# Side-chain edits to an antibody Fv against a DUF1806 domain-containing protein

Target, a DUF1806 domain-containing protein: MMKEVNTNELQELINSFANKDVFIHLETTNGSYATHYNEGFFNAGAFIRNVQIRYELGKVVGDAPHRVGLKMPHGWVYAQGITHFELDDQGRLLMAGLDNTGKLAVALEISETPFAY

Starting Fv: VH: QVQLQQSGPRLVRPSQTLSLTCAISGDSTSNVLAQWSWIRQSPSRGLEWLGRTYAASNGGNDYAVSVKSRITVNPDTSRNQFTLQLNSVTPEDTALYYCARTQQRLPHITAEYFDYWGQGTLVTVSS VL: QSALTQPASVSGSPGQSITISCTGTSSDVGYYDNVNWYQQHPDKAPKVLLYEVSKRASGVSSRFSGSKSGNTASLTISGLQAEDQADYHCSSLDSDDLWVFGGGTKLTVL

Here is the predicted structure of the unmutated complex.
Amino acid sequence: MMKEVNTNELQELINSFANKDVFIHLETTNGSYATHYNEGFFNAGAFIRNVQIRYELGKVVGDAPHRVGLKMPHGWVYAQGITHFELDDQGRLLMAGLDNTGKLAVALEISETPFAY
Amino acid sequence: QVQLQQSGPRLVRPSQTLSLTCAISGDSTSNVLAQWSWIRQSPSRGLEWLGRTYAASNGGNDYAVSVKSRITVNPDTSRNQFTLQLNSVTPEDTALYYCARTQQRLPHITAEYFDYWGQGTLVTVSS
Amino acid sequence: QSALTQPASVSGSPGQSITISCTGTSSDVGYYDNVNWYQQHPDKAPKVLLYEVSKRASGVSSRFSGSKSGNTASLTISGLQAEDQADYHCSSLDSDDLWVFGGGTKLTVL
Repeated sequence: MMKEVNTNELQELINSFANKDVFIHLETTNGSYATHYNEGFFNAGAFIRNVQIRYELGKVVGDAPHRVGLKMPHGWVYAQGITHFELDDQGRLLMAGLDNTGKLAVALEISETPFAY
Repeated sequence: QVQLQQSGPRLVRPSQTLSLTCAISGDSTSNVLAQWSWIRQSPSRGLEWLGRTYAASNGGNDYAVSVKSRITVNPDTSRNQFTLQLNSVTPEDTALYYCARTQQRLPHITAEYFDYWGQGTLVTVSS
Repeated sequence: QSALTQPASVSGSPGQSITISCTGTSSDVGYYDNVNWYQQHPDKAPKVLLYEVSKRASGVSSRFSGSKSGNTASLTISGLQAEDQADYHCSSLDSDDLWVFGGGTKLTVL
């Protein structure tokens, strides 16, 4: 069960994946269910799916909701709005941002092995 | 191992409020990914989703347009349950009522479908 | 009410394949890849067969398959068996993230 971010605990977990080849998934709400844009309407989302990265530094910043940043030699991955996390039984770091109504708005996931599609 | 157990009256008079309760075991209303829904079934309309609640204390609600003016779904964290209130009922509200759970989609971990259902409560609305 | 459209009934003989359609709009079936199929035997709650259009729930036979094109999703049951006789319901999230069910299909195995 996911728990509210404890900054020190989440920071330690993020540090444990630093300087390793990892796979990430970053997604804003409903992105993975979208099939294509409607002509007069579209579901706008942003996602990074199963991309392999190697970050040298990760940071948990601010108060709830938090920002998580992963620094690479030539860029960053940022997820704003993180409120909950879990290290699952497969050793994957699962981070989620829930809004004030309890709806999932963002997910950031880190794994040493590829995510299943 | 998640189980949903329904309770409530089976006969309600027109213009009164239909009230049902769904008790949860093997999961919690504090499960931040879970969404707790009411769904009803009638021969004429089939399955009809009525509404949901998200979380125990500060969760939002979403309601079907057809019942939005009459429905309330509330969690009860102290008893690990959630309720349906449907006001101003008519005989057209006669149906088999289910409570059911979905989980919000966390990519690669969960998917959104009704994975656990209560046993169903047949509610008759008549004089 | 914008219920998804399913045929009221479908029949087939043992060993045959049948297909049940589920038609909505670009604001529901055509909006997300979130179409689910449920099987319901008499006096039982529905049980999920397929989710996310084509993925089988745990323990569901590979005889059940799903697809979607535009605003229409399909459930196909191959190698029809007597135990497949049941009601079948489709569901979809719409663009407002509200659930919509189809009207249901009664499958008769002859």

In the starting model, CDR-H3 lies across target strands bearing His25, Glu27 and Leu94, and CDR-H1 meets target His84 and Leu98. CDR-H2 engages the loop around target Lys103, while CDR-L1 rests against target Tyr33. Numbering is sequential along each chain. All structures and binding effects are computed and would need confirming by experiment.

Each step edits the parent sequence, the best design up to that point.

## CDR-H3 and CDR-H1 on the target strands

Step 1 puts arginine in place of heavy-chain His108 and serine in place of heavy-chain Ala111. The histidine hydrogen-bonds to target His25, Tyr117 and the Ala116 backbone; the alanine grazes target Tyr33. The pair is predicted to diminish binding greatly. No reliable pose emerges, though arginine may fit poorly where a compact ring sits.

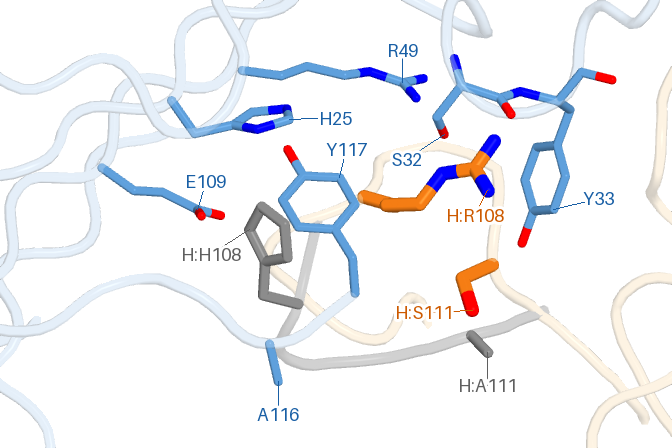
Heavy-chain Arg108 and Ser111 are overlaid on the parent pose, with old side chains gray, new ones orange and target residues, including His25, Tyr33 and Tyr117, blue. Throughout, dashed lines are the polar contacts of just the one model drawn; the discussion ignores those that don't recur across predictions.

Step 2 introduces methionine in place of heavy-chain Ser28, which brushes target Met1, and leucine in place of heavy-chain Val32, which lies against target His84 and Leu98. This is predicted to be very harmful. The binding geometry is uncertain, so neither edit can be singled out.

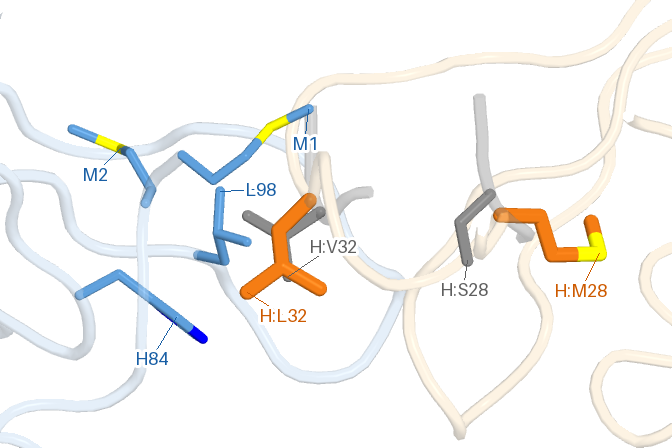
Heavy-chain Met28 and Leu32 appear with target Met1, Met2, His84 and Leu98.

## The light chain and target Tyr33

Step 3 has tryptophan in place of light-chain Tyr31, which skims target Phe41, and valine in place of light-chain Tyr32, which contacts target Tyr33. The variant scores below the parent sequence. Its placement is too doubtful for contacts to explain why.

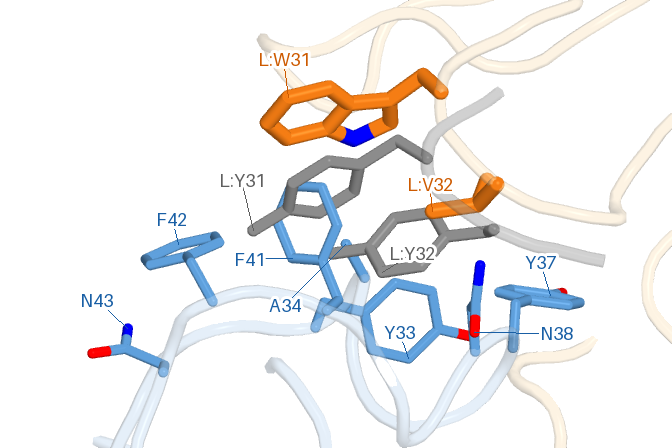
Light-chain Trp31 and Val32 are shown with target Tyr33, Phe41 and Asn43.

Step 4 uses isoleucine in place of light-chain Asn34 and leucine in place of light-chain Glu52. The asparagine sits against target Tyr33, which the glutamate only just reaches. The combination is predicted to be severely damaging. Polar groups may be preferred here, but there is no dependable model of the complex to check.

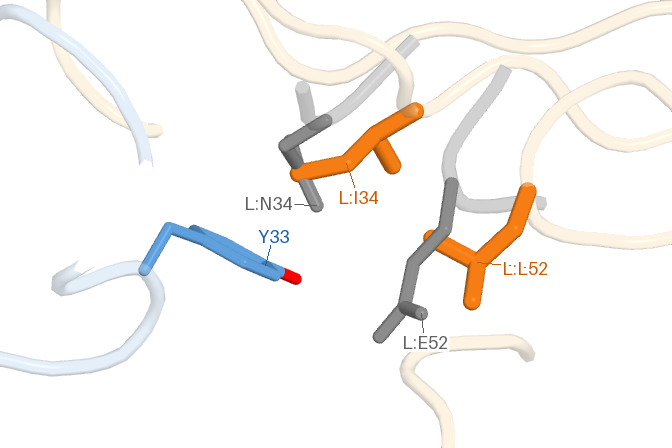
Light-chain Ile34 and Leu52 are drawn with target Tyr33.

## Target Leu98 and the adjoining loop

Step 5 places isoleucine in place of heavy-chain Val32, beside target His84 and Leu98, and arginine in place of light-chain Tyr32, beside target Tyr33. The pair is predicted to boost binding, and both edits enter the parent sequence.

In a shifted pose, isoleucine keeps the valine's partners and reaches target Met2, as does heavy-chain Leu33. The arginine finds no stable partner, and heavy-chain His108 loses its hydrogen bond to target Tyr117. Fuller hydrophobic packing may explain the gain, although the edits are not tested separately.

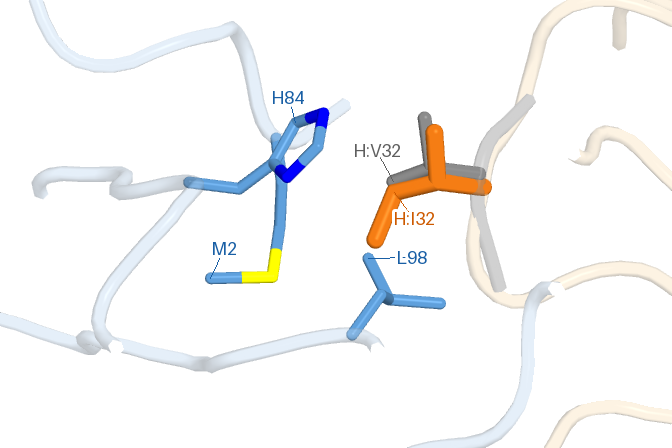
Isoleucine in place of heavy-chain Val32 appears with target Met2, His84 and Leu98.

Step 6 tries arginine in place of heavy-chain Asn58, at the fringe of target Asn100 and Thr101, and lysine in place of heavy-chain Arg105, which forms a salt bridge with target Glu27. The edits are predicted to be tolerated, with essentially no change, and are not retained. The new arginine contacts target Leu98, Thr101 and Gly102 and hydrogen-bonds to the Asp99 backbone, but lysine does not keep the salt bridge. Gains and losses may cancel.

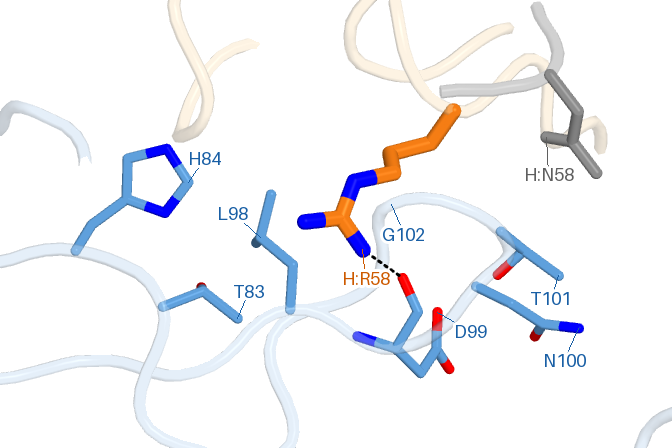
Arginine in place of heavy-chain Asn58 is shown with target Leu98 through Gly102.

Step 7 puts alanine in place of heavy-chain Asn58, still marginal to the target loop, and tyrosine in place of light-chain Asp97, now salt-bridged to target Lys103. This is predicted to be advantageous and becomes the parent sequence. Alanine makes little contact, while the tyrosine lies along target Lys103 and heavy-chain Tyr54 gains target Gly102. An aromatic face against lysine's long side chain may compensate for the lost charge pair.

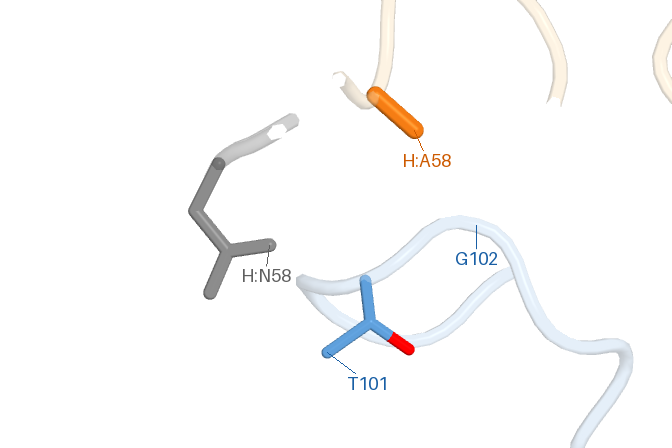
Heavy-chain Ala58 appears with target Thr101 and Gly102, with the previous binder overlaid on the new pose.

## The heavy-chain loops across the site

Step 8 introduces phenylalanine in place of heavy-chain Ile32, which touches target Met2, His84 and Leu98, and histidine in place of heavy-chain Pro107, which touches target His25, Glu27 and Ala107. The result scores far below the parent sequence. It cannot be positioned reliably; either aromatic ring might crowd its site.

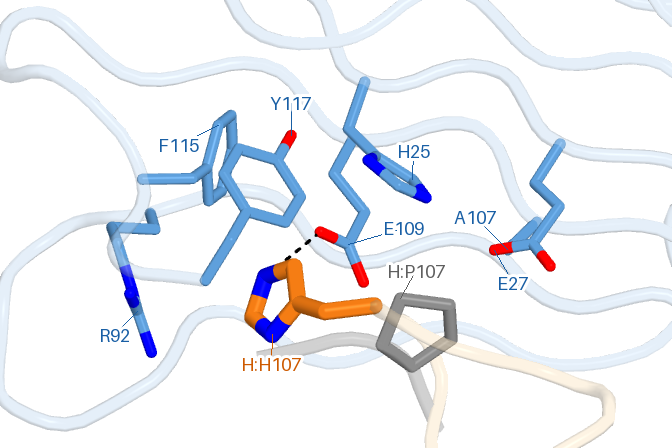
Histidine in place of heavy-chain Pro107 is drawn with target His25, Glu27 and Ala107.

Step 9 has threonine in place of heavy-chain Ile32, on the same patch, and phenylalanine in place of heavy-chain Tyr54, against target Gly102 and Lys103. Together they are predicted to diminish binding sharply. Threonine scarcely reaches target His84 and Leu98, and phenylalanine retains only Lys103. The Fv moves, losing hydrogen bonds to the target backbone at Thr101, Gly102 and Leu104. A looser hold on both patch and loop is the likely cause.

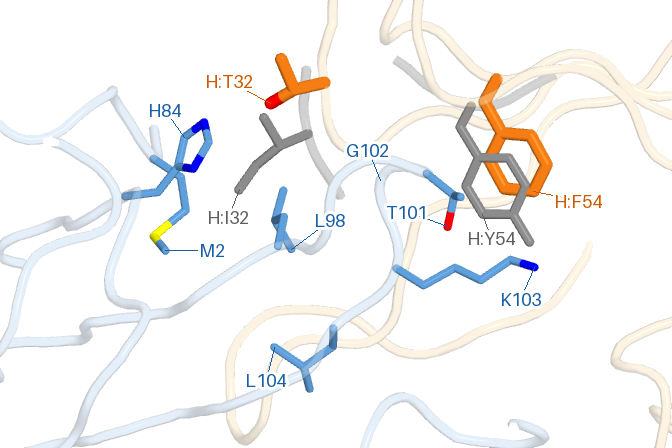
Heavy-chain Thr32 and Phe54 appear with target His84, Leu98, Gly102 and Lys103.

Step 10 uses serine in place of heavy-chain Tyr54, on the target loop, and arginine in place of heavy-chain His108, which now contacts target His25 and Phe115 and hydrogen-bonds to Glu109. The pair is predicted to be highly damaging. In an altered pose, arginine keeps target His25 and Phe115 but loses the Glu109 bond. Serine makes no lasting contact, and the backbone bond between heavy-chain Gly60 and target Thr101 disappears, suggesting that the tyrosine helps seat this loop.

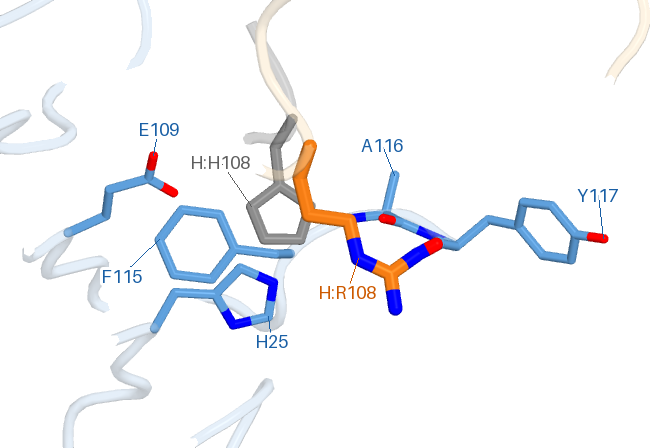
Arginine in place of heavy-chain His108 is shown with target His25, Glu109, Phe115 and Tyr117.

Step 11 tests phenylalanine in place of heavy-chain Ser28, near target Met1, and tyrosine in place of heavy-chain Gln104, which hydrogen-bonds to the backbone of target Gly102 and Leu104. This scores far below the parent sequence. Phenylalanine has no consistent partner, tyrosine loses the Gly102 bond, and CDR-H3 contacts rearrange as the pose shifts. Glutamine's amide, both donor and acceptor, probably matches this backbone better.

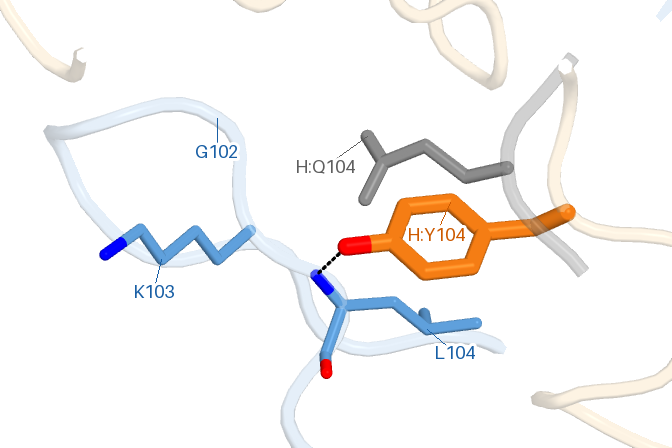
Tyrosine in place of heavy-chain Gln104 appears with target Gly102, Lys103 and Leu104.

Step 12 puts tyrosine in place of heavy-chain Ile32, against target Met2, His84 and Leu98, and leucine in place of heavy-chain Ala58, which grazes target Asn100 through Gly102. These edits are predicted to be very harmful. No trustworthy pose results, but as in step 8, an aromatic ring may be too bulky for the patch.

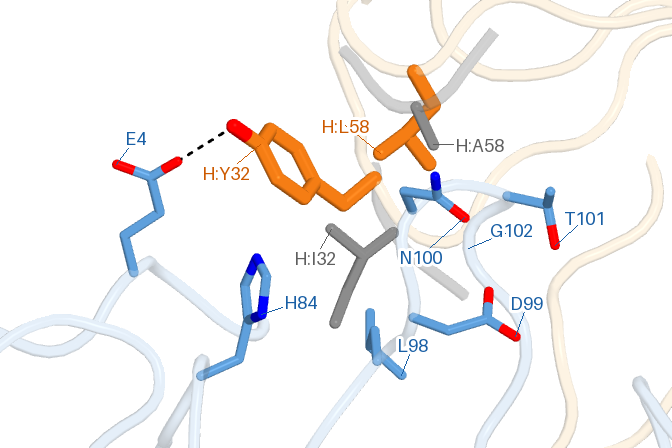
Heavy-chain Tyr32 and Leu58 are drawn with target His84 and Leu98 through Gly102.

## Around target Lys103 and Glu27

Step 13 combines phenylalanine in place of heavy-chain Tyr54 with tryptophan in place of light-chain Tyr97. Both tyrosines contact target Lys103, and the former also meets Gly102. The variant is predicted to diminish binding. Phenylalanine again loses target Gly102, while tryptophan leaves Lys103 for target Ser32 and Tyr33. Reduced coverage of the Lys103 loop may be responsible.

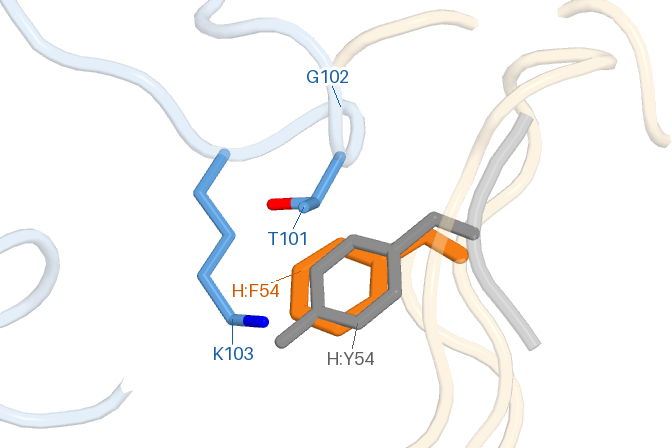
Phenylalanine in place of heavy-chain Tyr54 is shown with target Thr101, Gly102 and Lys103.

Step 14 introduces phenylalanine in place of both heavy-chain Arg105, paired with target Glu27, and light-chain Tyr97, against target Lys103. This is predicted to be severely damaging. The heavy-chain ring only brushes target Glu27 and Leu104, and the light-chain ring moves to target Gly31, Ser32 and Tyr33. Step 6 loses the same salt bridge at no net cost, so the likelier causes are a nonpolar ring beside glutamate or the departure from Lys103.

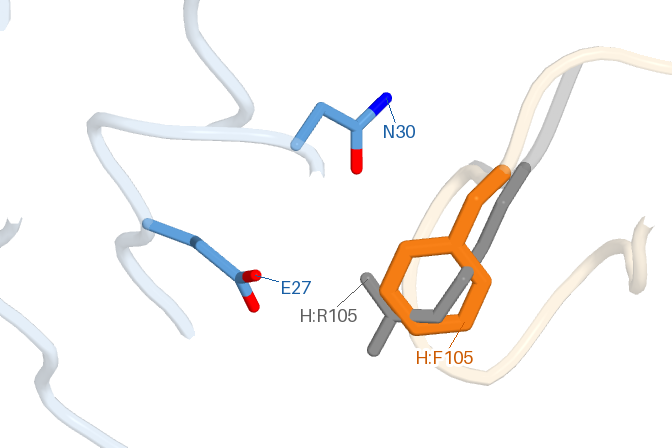
Phenylalanine in place of heavy-chain Arg105 appears with target Glu27 and Asn30.

## The CDR-H3 tip and target His25

Step 15 has asparagine in place of heavy-chain Ala58, restoring the starting residue at the edge of the target loop, and leucine in place of heavy-chain Pro107, which contacts target His25, Glu27 and Ala107. The pair is predicted to be helpful and forms the new parent sequence.

Asparagine meets target Gly102, and leucine lies against target His25, Phe115 and Tyr117. The pose shifts: the heavy-chain Leu106 backbone hydrogen-bonds to target His25, while heavy-chain Arg105 loses its salt bridge. Leucine appears to take over the ring-rich site from heavy-chain His108, and removing proline may free the backbone to settle differently.

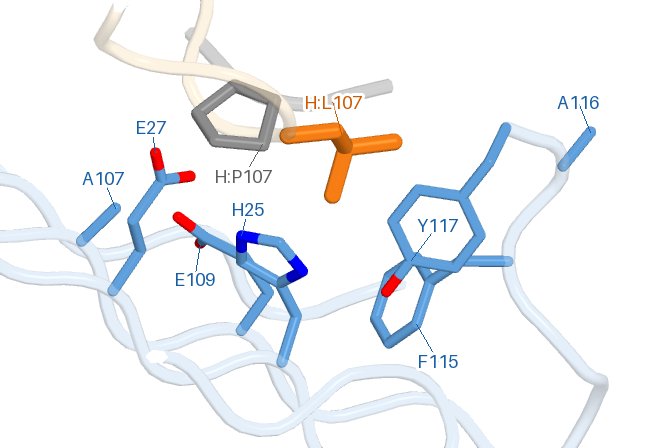
Leucine in place of heavy-chain Pro107 is drawn with target His25, Phe115 and Tyr117.

Step 16 tries glutamine in place of heavy-chain Ile32, on target Met2, His84 and Leu98, and lysine in place of heavy-chain Leu106, among target Met2, Leu94, Leu104 and Glu109. The variant scores far below the parent sequence. Its pose is unresolved, but burying polar or charged groups in these largely nonpolar sites is probably costly.

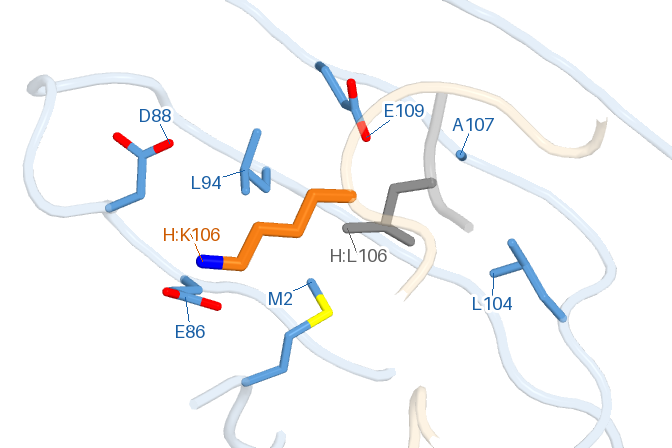
Lysine in place of heavy-chain Leu106 appears with target Met2, Leu94, Leu104 and Glu109.

## The interface as a whole

The best design comes from step 15. It carries heavy-chain Ile32 and Leu107 with light-chain Arg32 and Tyr97, scores far above the start, and has a confidently predicted interface.

Final Fv: VH: QVQLQQSGPRLVRPSQTLSLTCAISGDSTSNILAQWSWIRQSPSRGLEWLGRTYAASNGGNDYAVSVKSRITVNPDTSRNQFTLQLNSVTPEDTALYYCARTQQRLLHITAEYFDYWGQGTLVTVSS VL: QSALTQPASVSGSPGQSITISCTGTSSDVGYRDNVNWYQQHPDKAPKVLLYEVSKRASGVSSRFSGSKSGNTASLTISGLQAEDQADYHCSSLDSDYLWVFGGGTKLTVL

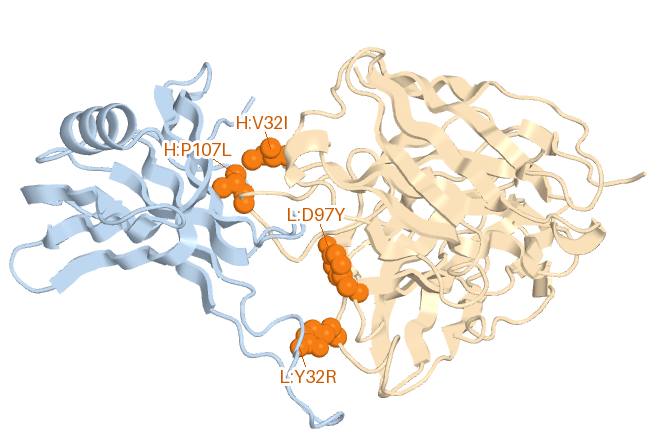
The final complex shows the target in pale blue and the Fv in pale orange, with side chains that differ from the start as orange spheres.

The predictions favor aliphatic side chains over the target strands. Heavy-chain Ile32 covers target Met2, His84 and Leu98; heavy-chain Leu106 and Ile109 pack around target Leu104; and heavy-chain Leu107 meets the rings of target His25, Phe115 and Tyr117. The CDR-H3 backbone hydrogen-bonds to target His25 and Glu27, and a salt bridge there appears dispensable.

On the target's Lys103 loop, they favor an amide at heavy-chain 104 for backbone hydrogen bonds, and tyrosines at heavy-chain 54 and light-chain 97. Light-chain Arg32 ultimately bonds to the target Gly31 backbone, though its own contribution is unknown.

They disfavor variants with aromatic or polar residues, or even leucine, at heavy-chain 32, lysine at heavy-chain 106, arginine at heavy-chain 108, or replacements for the loop-facing glutamine and tyrosines. Because every step pairs its edits, these preferences for single positions remain inferences.